User: The target is the ribonuclease P protein component from Candidatus Peregrinibacteria, or possibly one domain of it: MEGMSGCATLSSVMDISRLRGRKICSRVLMQGRVWKGKHMMIRWLSGAPRHPAADPKKVAVYVGVLASAKLDKSAVRRNRMRRRCREALRIELKERSVLPTLQLLLSPRSSSLTCDFTDILTDVRSFLSLHGLP

The starting design is an 87-residue minibinder: DEEYEEYDEEEDEELFAEIMNFMMKFREKIEKNGGLSKEEIEFLQNVLDAAYYFLEQAPGYLNKHPEKKKLLESTFKYLDDYVKQNQ

The predicted pose of the binder on its target:
Amino acid sequence: MEGMSGCATLSSVMDISRLRGRKICSRVLMQGRVWKGKHMMIRWLSGAPRHPAADPKKVAVYVGVLASAKLDKSAVRRNRMRRRCREALRIELKERSVLPTLQLLLSPRSSSLTCDFTDILTDVRSFLSLHGLP
Amino acid sequence: DEEYEEYDEEEDEELFAEIMNFMMKFREKIEKNGGLSKEEIEFLQNVLDAAYYFLEQAPGYLNKHPEKKKLLESTFKYLDDYVKQNQ
């Protein structure tokens, strides 16, 4: 068992949490605004989710990533697409000092499995630019 | 104590009802008025995405209520076919 010090970024002003719960995720799916990228689609709502465990003062961005069996039947490939998109978002969000409170649902496209990771970063940067986050 | 066997059935029931309510209203409008506007089709697609998500994420609820599962699946197929034919 290896020692972990992966909590070093928890003291930052901006934080990233999971968008949790079928009801909350379904609401973003049905009511969220849609942004379409080359390798993913992002649905989003402003504000924090209505959840007992949520603390809007501590968490600015709530992130879920959906890769259904309709996209790809392989769980391994779906998990890879999810990880690549989630990591790209995490990297780009950490480059910004201020973010609005957002609920995000990322829907990878099949191309996110094999494309260059920098292309996924470019999608995320384009999305954040629309929100005034260069 | 198994988390996957215990879930908030009340929340799932409310979510099922909300999704089905939207889907049934769209079905009724298609059948009575002969179709949906472009904006209505876009919103319907969002509802269908949520319905598909519920089908994947709430098997415990749906397996306990096979009549609801059948209704959701048949209504989803009807509306999904409509959207594909009218894109």

How does it sit?

Advisor: All structures and outcomes here are computed, and none is measured. The binder's first two helices lie against the target stretch from Arg22 to Met30. On the first, Asp12, Glu14 and Glu18 form salt bridges with target Arg22, Lys23 and Arg27, while Leu15 rests on Ser26. On the second, Ala50 meets target Met30, Tyr53 lies against Arg22, Cys25, Leu29 and Leu66, and Asp49 pairs with Arg43.

User: Any binding benefit from Glu18Asp, Phe22Arg and Tyr52Gln together?

Advisor: Yes, a predicted benefit, so all three are carried forward. In the binder's first helix, the shorter Asp18 loses the salt bridge to target Arg27 and only grazes Met30, while the new Arg22 brushes target Met30 and Gln31. In the second, Gln52 keeps the tyrosine's contact with target Lys70 but not Ser68. These contacts don't explain the gain, and no single change can take the credit.

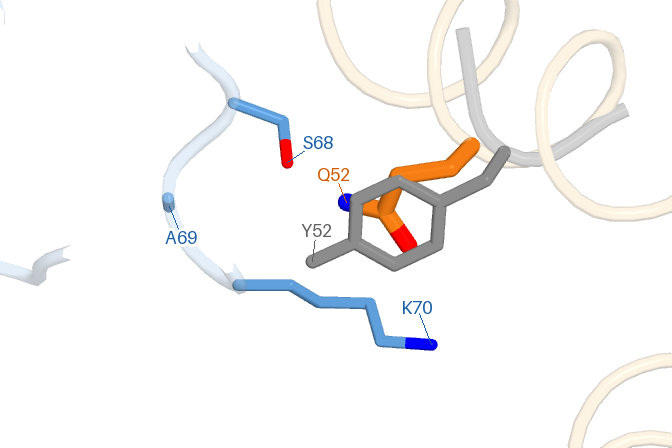
Tyr52Gln beside target Ser68, Ala69 and Lys70, with the old side chain gray, the new one orange and the target's residues blue. These views use one predicted model apiece and draw its polar contacts as dashes; the text follows the consensus of the predictions, so the two can differ.

User: How would you characterise the impact of Val47Ile on the bound state?

Advisor: It is predicted to be stabilised, and this becomes the best design so far. Val47, in the binder's second helix, hardly reaches target Met30, whereas isoleucine settles against it. The extra carbon probably improves the hydrophobic fit.

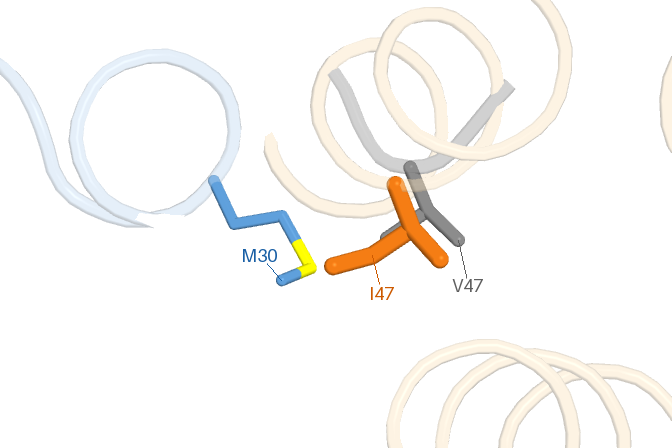
Val47Ile beside target Met30.

User: Is the candidate with Tyr4Leu, Glu11Trp and Gln52Ile expected to keep, gain or lose binding?

Advisor: It is likely to lose a great deal, and is set aside. In the best design so far, Tyr4 in the binder's opening loop leans on target His51, Glu11 has no lasting contact, and Gln52 only skims target Ser68. The candidate has no reliable bound arrangement, so the damage can't be traced to one change.

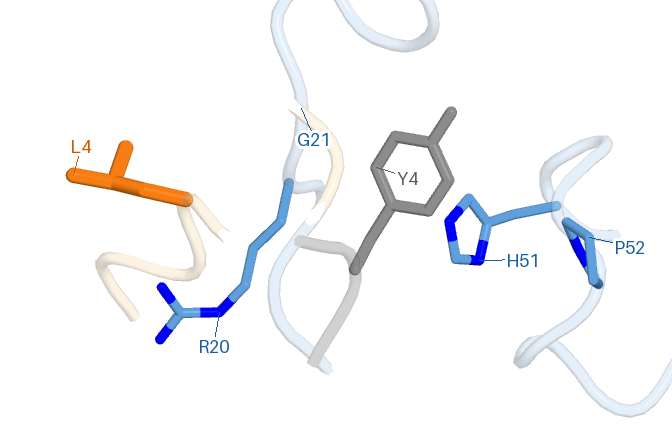
Tyr4Leu, with the candidate laid onto the earlier design's pose, near target Arg20, Gly21, His51 and Pro52.

User: True or false: Leu15Ser with Gln57Trp would outperform the best design so far.

Advisor: False, it is predicted to underperform badly. Binder Leu15 lies against target Arg22 and Ser26, and Gln57, in the second helix, touches that arginine and hydrogen-bonds to it through the backbone. With these changes, no convincing placement emerges. Serine may leave a gap, or tryptophan may crowd the site.

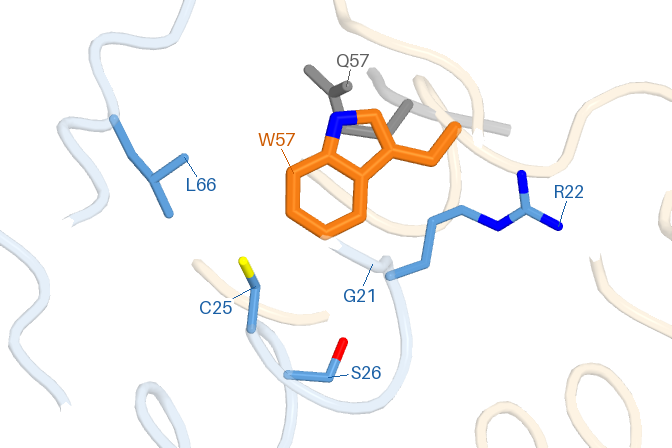
Gln57Trp near target Gly21, Arg22, Cys25, Ser26 and Leu66.

User: Does binding benefit from Gln45Glu with Tyr53Leu?

Advisor: No, the pair is a large predicted liability. Binder position 45 makes no stable contact either way. Leu53 keeps only target Leu66, giving up Arg22, Cys25 and Leu29. Binder Gln57 also stops packing against target Arg22, although Tyr7 moves in on it. Losing the ring is the likelier cause, but this candidate doesn't isolate it.

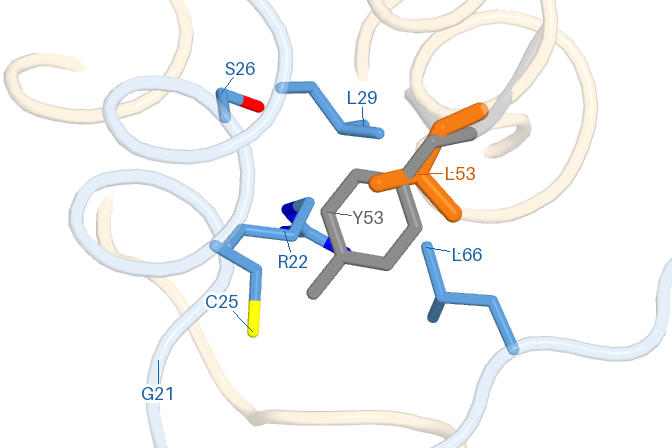
Tyr53Leu among target Gly21, Arg22, Cys25, Ser26, Leu29 and Leu66.

User: What does Leu15Phe do to the bound state?

Advisor: It is strongly destabilised in the prediction. The leucine's fit against target Arg22 and Ser26 gives way to a complex with no dependable arrangement. Phenylalanine is hydrophobic too, so this spot probably selects for shape as well.

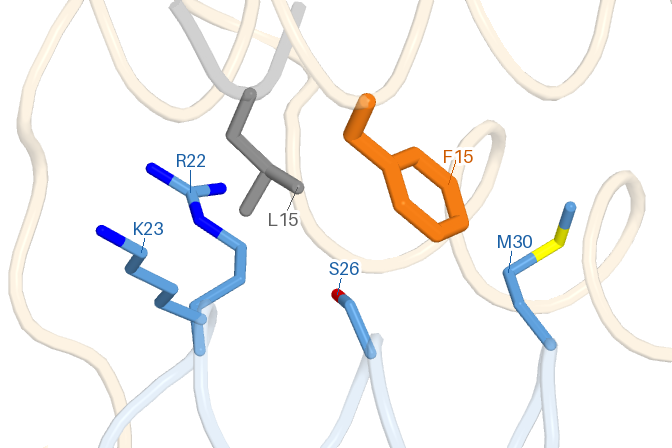
Leu15Phe near target Arg22, Lys23, Ser26 and Met30.

User: Should Tyr53Phe with Ala58Phe keep, gain or lose binding?

Advisor: It is expected to lose heavily. Phe53 retains the tyrosine's partners and adds target Ser26. Phe58, in the loop after the second helix, extends from target Arg22 to Lys23. However, binder Glu14 cedes its Lys23 salt bridge to Asp12, Leu15 leaves target Arg22, and Glu56 leaves Ser68. Either the added bulk or the missing hydroxyl could be responsible.

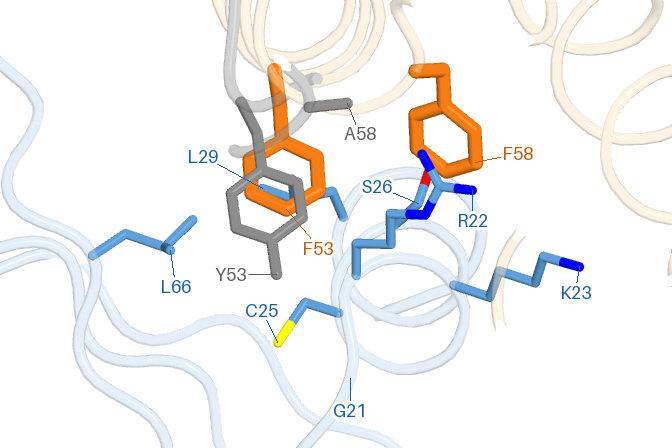
Tyr53Phe and Ala58Phe with target Gly21, Arg22, Lys23, Cys25, Ser26, Leu29 and Leu66.

User: True or false: Gln52Ser would beat the best design so far.

Advisor: False, it is predicted to do worse. Both side chains only skim target Ser68. Elsewhere, binder Tyr7 gains contact with target Arg22, and Glu42 pairs with target Lys36. The contacts don't account for the decline, though serine's weaker preference for helices might contribute.

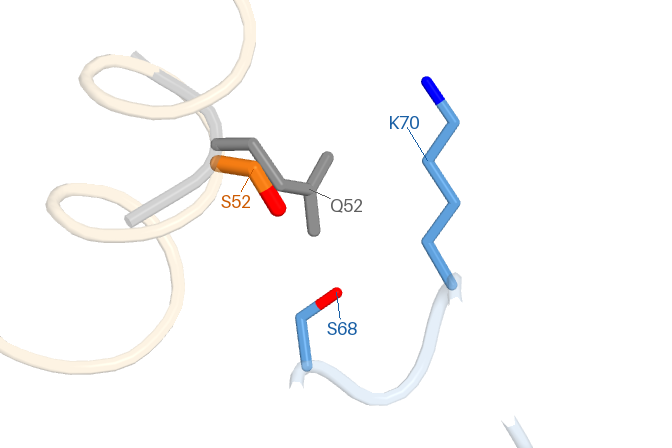
Gln52Ser beside target Ser68 and Lys70.

User: Any binding benefit from Asp12Asn?

Advisor: None, it is a major predicted liability. In the binder's first helix, the salt bridge to target Arg22 becomes a neutral hydrogen bond, and a new contact between binder Phe54 and that arginine doesn't compensate. Asparagine is nearly the same size as aspartate, which suggests the negative charge is what matters.

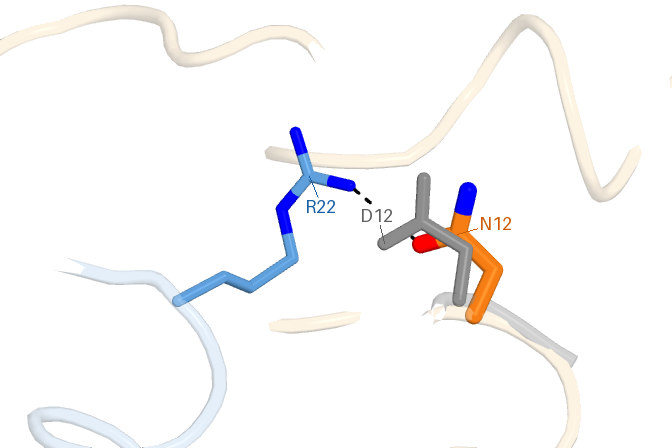
Asp12Asn beside target Arg22.

User: How does Tyr53Ile affect the bound state?

Advisor: The prediction is sharp destabilisation. Isoleucine holds on to target Leu29 and Leu66 but loses Arg22 and Cys25, even as binder Tyr7 picks up that arginine. This change stands alone, and it suggests that a compact hydrophobic side chain can't span the patch as tyrosine does.

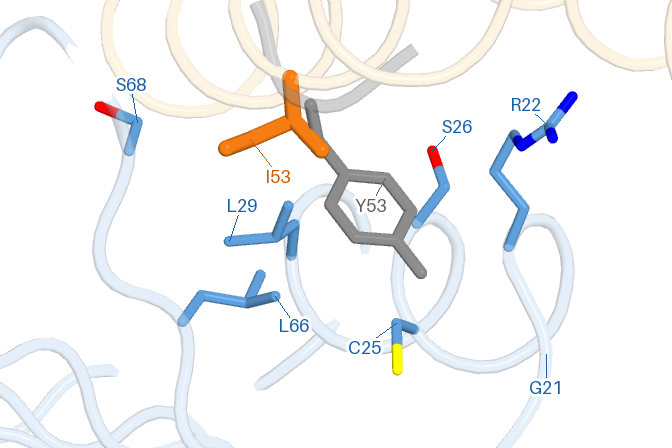
Tyr53Ile among target Gly21, Arg22, Cys25, Ser26, Leu29, Leu66 and Ser68.

User: Is Leu15Lys expected to keep, gain or lose binding?

Advisor: It is likely to lose much of it. Where leucine nestles against target Arg22 and Ser26, lysine leaves the binder without a credible placement. A positive charge near target Arg22, Lys23 and Arg27 may be repelled. Since neutral phenylalanine also fares badly, losing leucine's fit may be the common cause.

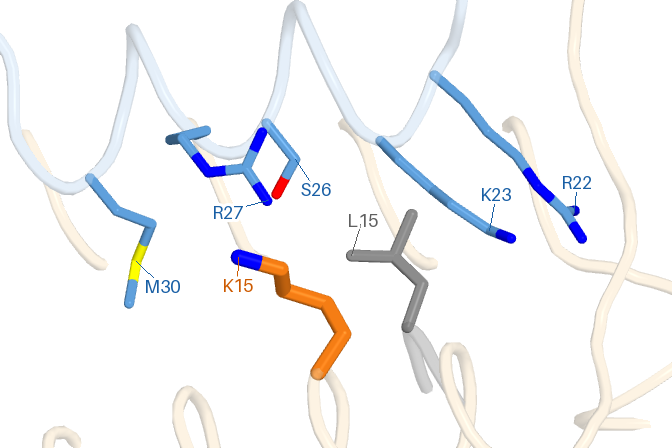
Leu15Lys near target Arg22, Lys23, Ser26, Arg27 and Met30.

User: True or false: Ala50Gly would outperform the best design so far.

Advisor: False, it is expected to underperform. The methyl group of binder Ala50 sits against target Leu29 and Met30, whereas glycine only grazes them and Ser26. Binder Arg22 draws closer to target Met30 and Gln31, but that isn't enough. Glycine probably leaves a small hollow and may loosen the helix.

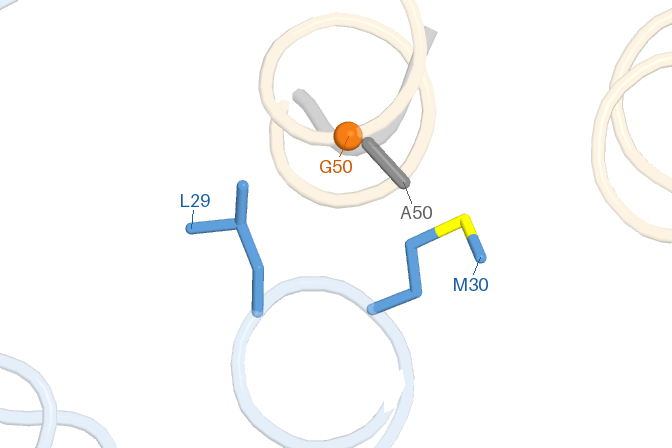
Ala50Gly beside target Leu29 and Met30.

User: Does Asn46Gly bring any binding benefit?

Advisor: Yes, a predicted benefit, making this the best design so far. Asn46, in the binder's second helix, hydrogen-bonds to target Arg43. Glycine gives that up and lightly touches target Leu29, Met30 and Arg43. Removing the side chain may let the helix seat more comfortably, though the contacts don't establish that.

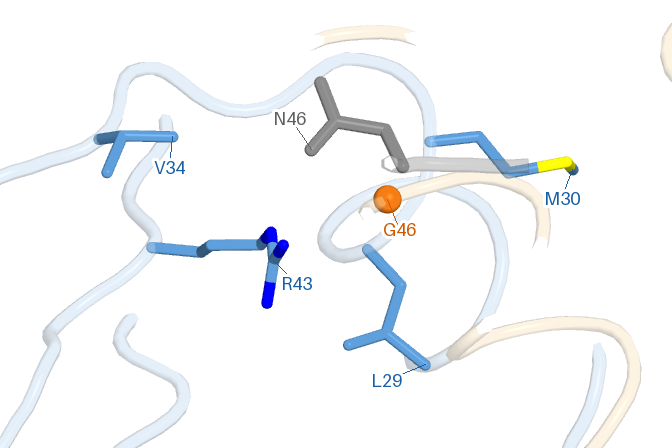
Asn46Gly near target Leu29, Met30, Val34 and Arg43.

User: How would you characterise the impact of Glu6Pro with Phe43Arg on the bound state?

Advisor: It is modelled as stabilised, and both changes are carried forward. Neither original residue has a lasting target contact. Pro6, in the binder's opening loop, now brushes target Arg22, and the binder's new Arg43 hydrogen-bonds to the backbone of target Met30. Arginine suits an exposed carbonyl near the end of a helix, but either change could be behind the gain.

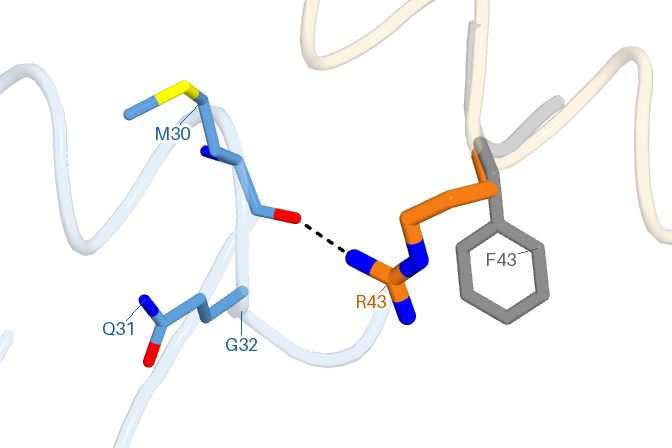
Phe43Arg near target Met30, Gln31 and Gly32.

User: Would Glu13Met with Asp81Glu keep, gain or lose binding?

Advisor: It is likely to keep it at about the same level, so the best design so far stands. Position 13 is in the binder's first helix and position 81 in its fourth. Neither holds a contact with the target before or after, which fits the neutral result.

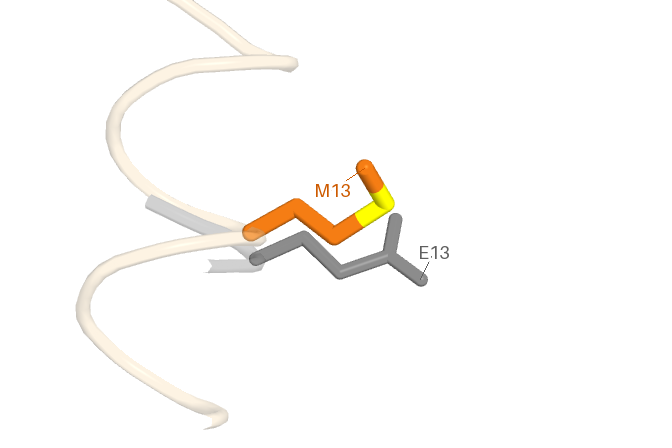
Glu13Met, with no target residue close enough to be drawn.

User: True or false: Tyr53Thr would outperform the best design so far.

Advisor: False, it is predicted to fall behind. Threonine loses target Arg22 and Cys25 and scarcely reaches Leu29 and Leu66. Binder Glu56 also loses its hydrogen bond to the backbone of target Ala69, and Ala58 slips off target Arg22. Tyrosine's reach again seems important. The drop is milder than with isoleucine, but the parent design differs.

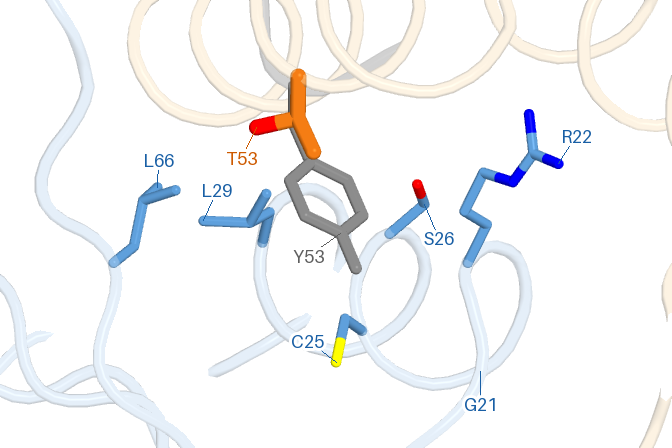
Tyr53Thr among target Gly21, Arg22, Cys25, Ser26, Leu29 and Leu66.

User: Which design comes out best overall?

Advisor: The one carrying Glu6Pro, Glu18Asp, Phe22Arg, Phe43Arg, Asn46Gly, Val47Ile and Tyr52Gln. It is predicted to bind far better than the start, with a confidently modelled interface. Its sequence is: DEEYEPYDEEEDEELFADIMNRMMKFREKIEKNGGLSKEEIERLQGILDAAQYFLEQAPGYLNKHPEKKKLLESTFKYLDDYVKQNQ

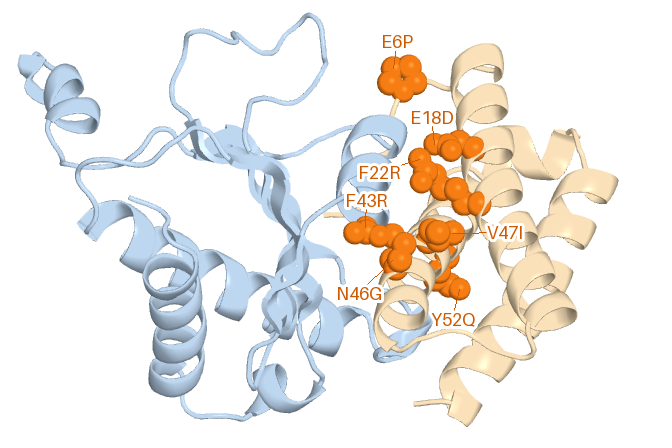
The whole final complex, with the target pale blue, the binder pale orange and the side chains that differ from the start as orange spheres.

User: What does this target want from a binder?

Advisor: The predictions favor close-fitting side chains along the target stretch from Arg22 to Met30, surrounded by acidic residues. At the centre, they favor binder Tyr53 spanning target Arg22, Cys25, Leu29 and Leu66, and Leu15 against Arg22 and Ser26. Around target Met30, they prefer isoleucine at binder position 47, alanine at 50 and glycine at 46. Binder Arg22 and Arg43 also reach that methionine, though neither is assessed alone.

Among the acidic residues, the clearest case is binder Asp12 facing target Arg22. In the final model, binder Asp1, Glu14, Glu42, Asp49 and Asp80 also pair with target Arg82, Lys23, Lys36, Arg43 and Lys70, respectively.

The predictions argue against neutralising binder Asp12, replacing Tyr53 with a smaller, non-aromatic residue, putting phenylalanine or lysine at position 15, or trimming Ala50 to glycine or Gln52 to serine. Extra contacts alone are a poor guide, since several candidates gain them and are still predicted to bind worse.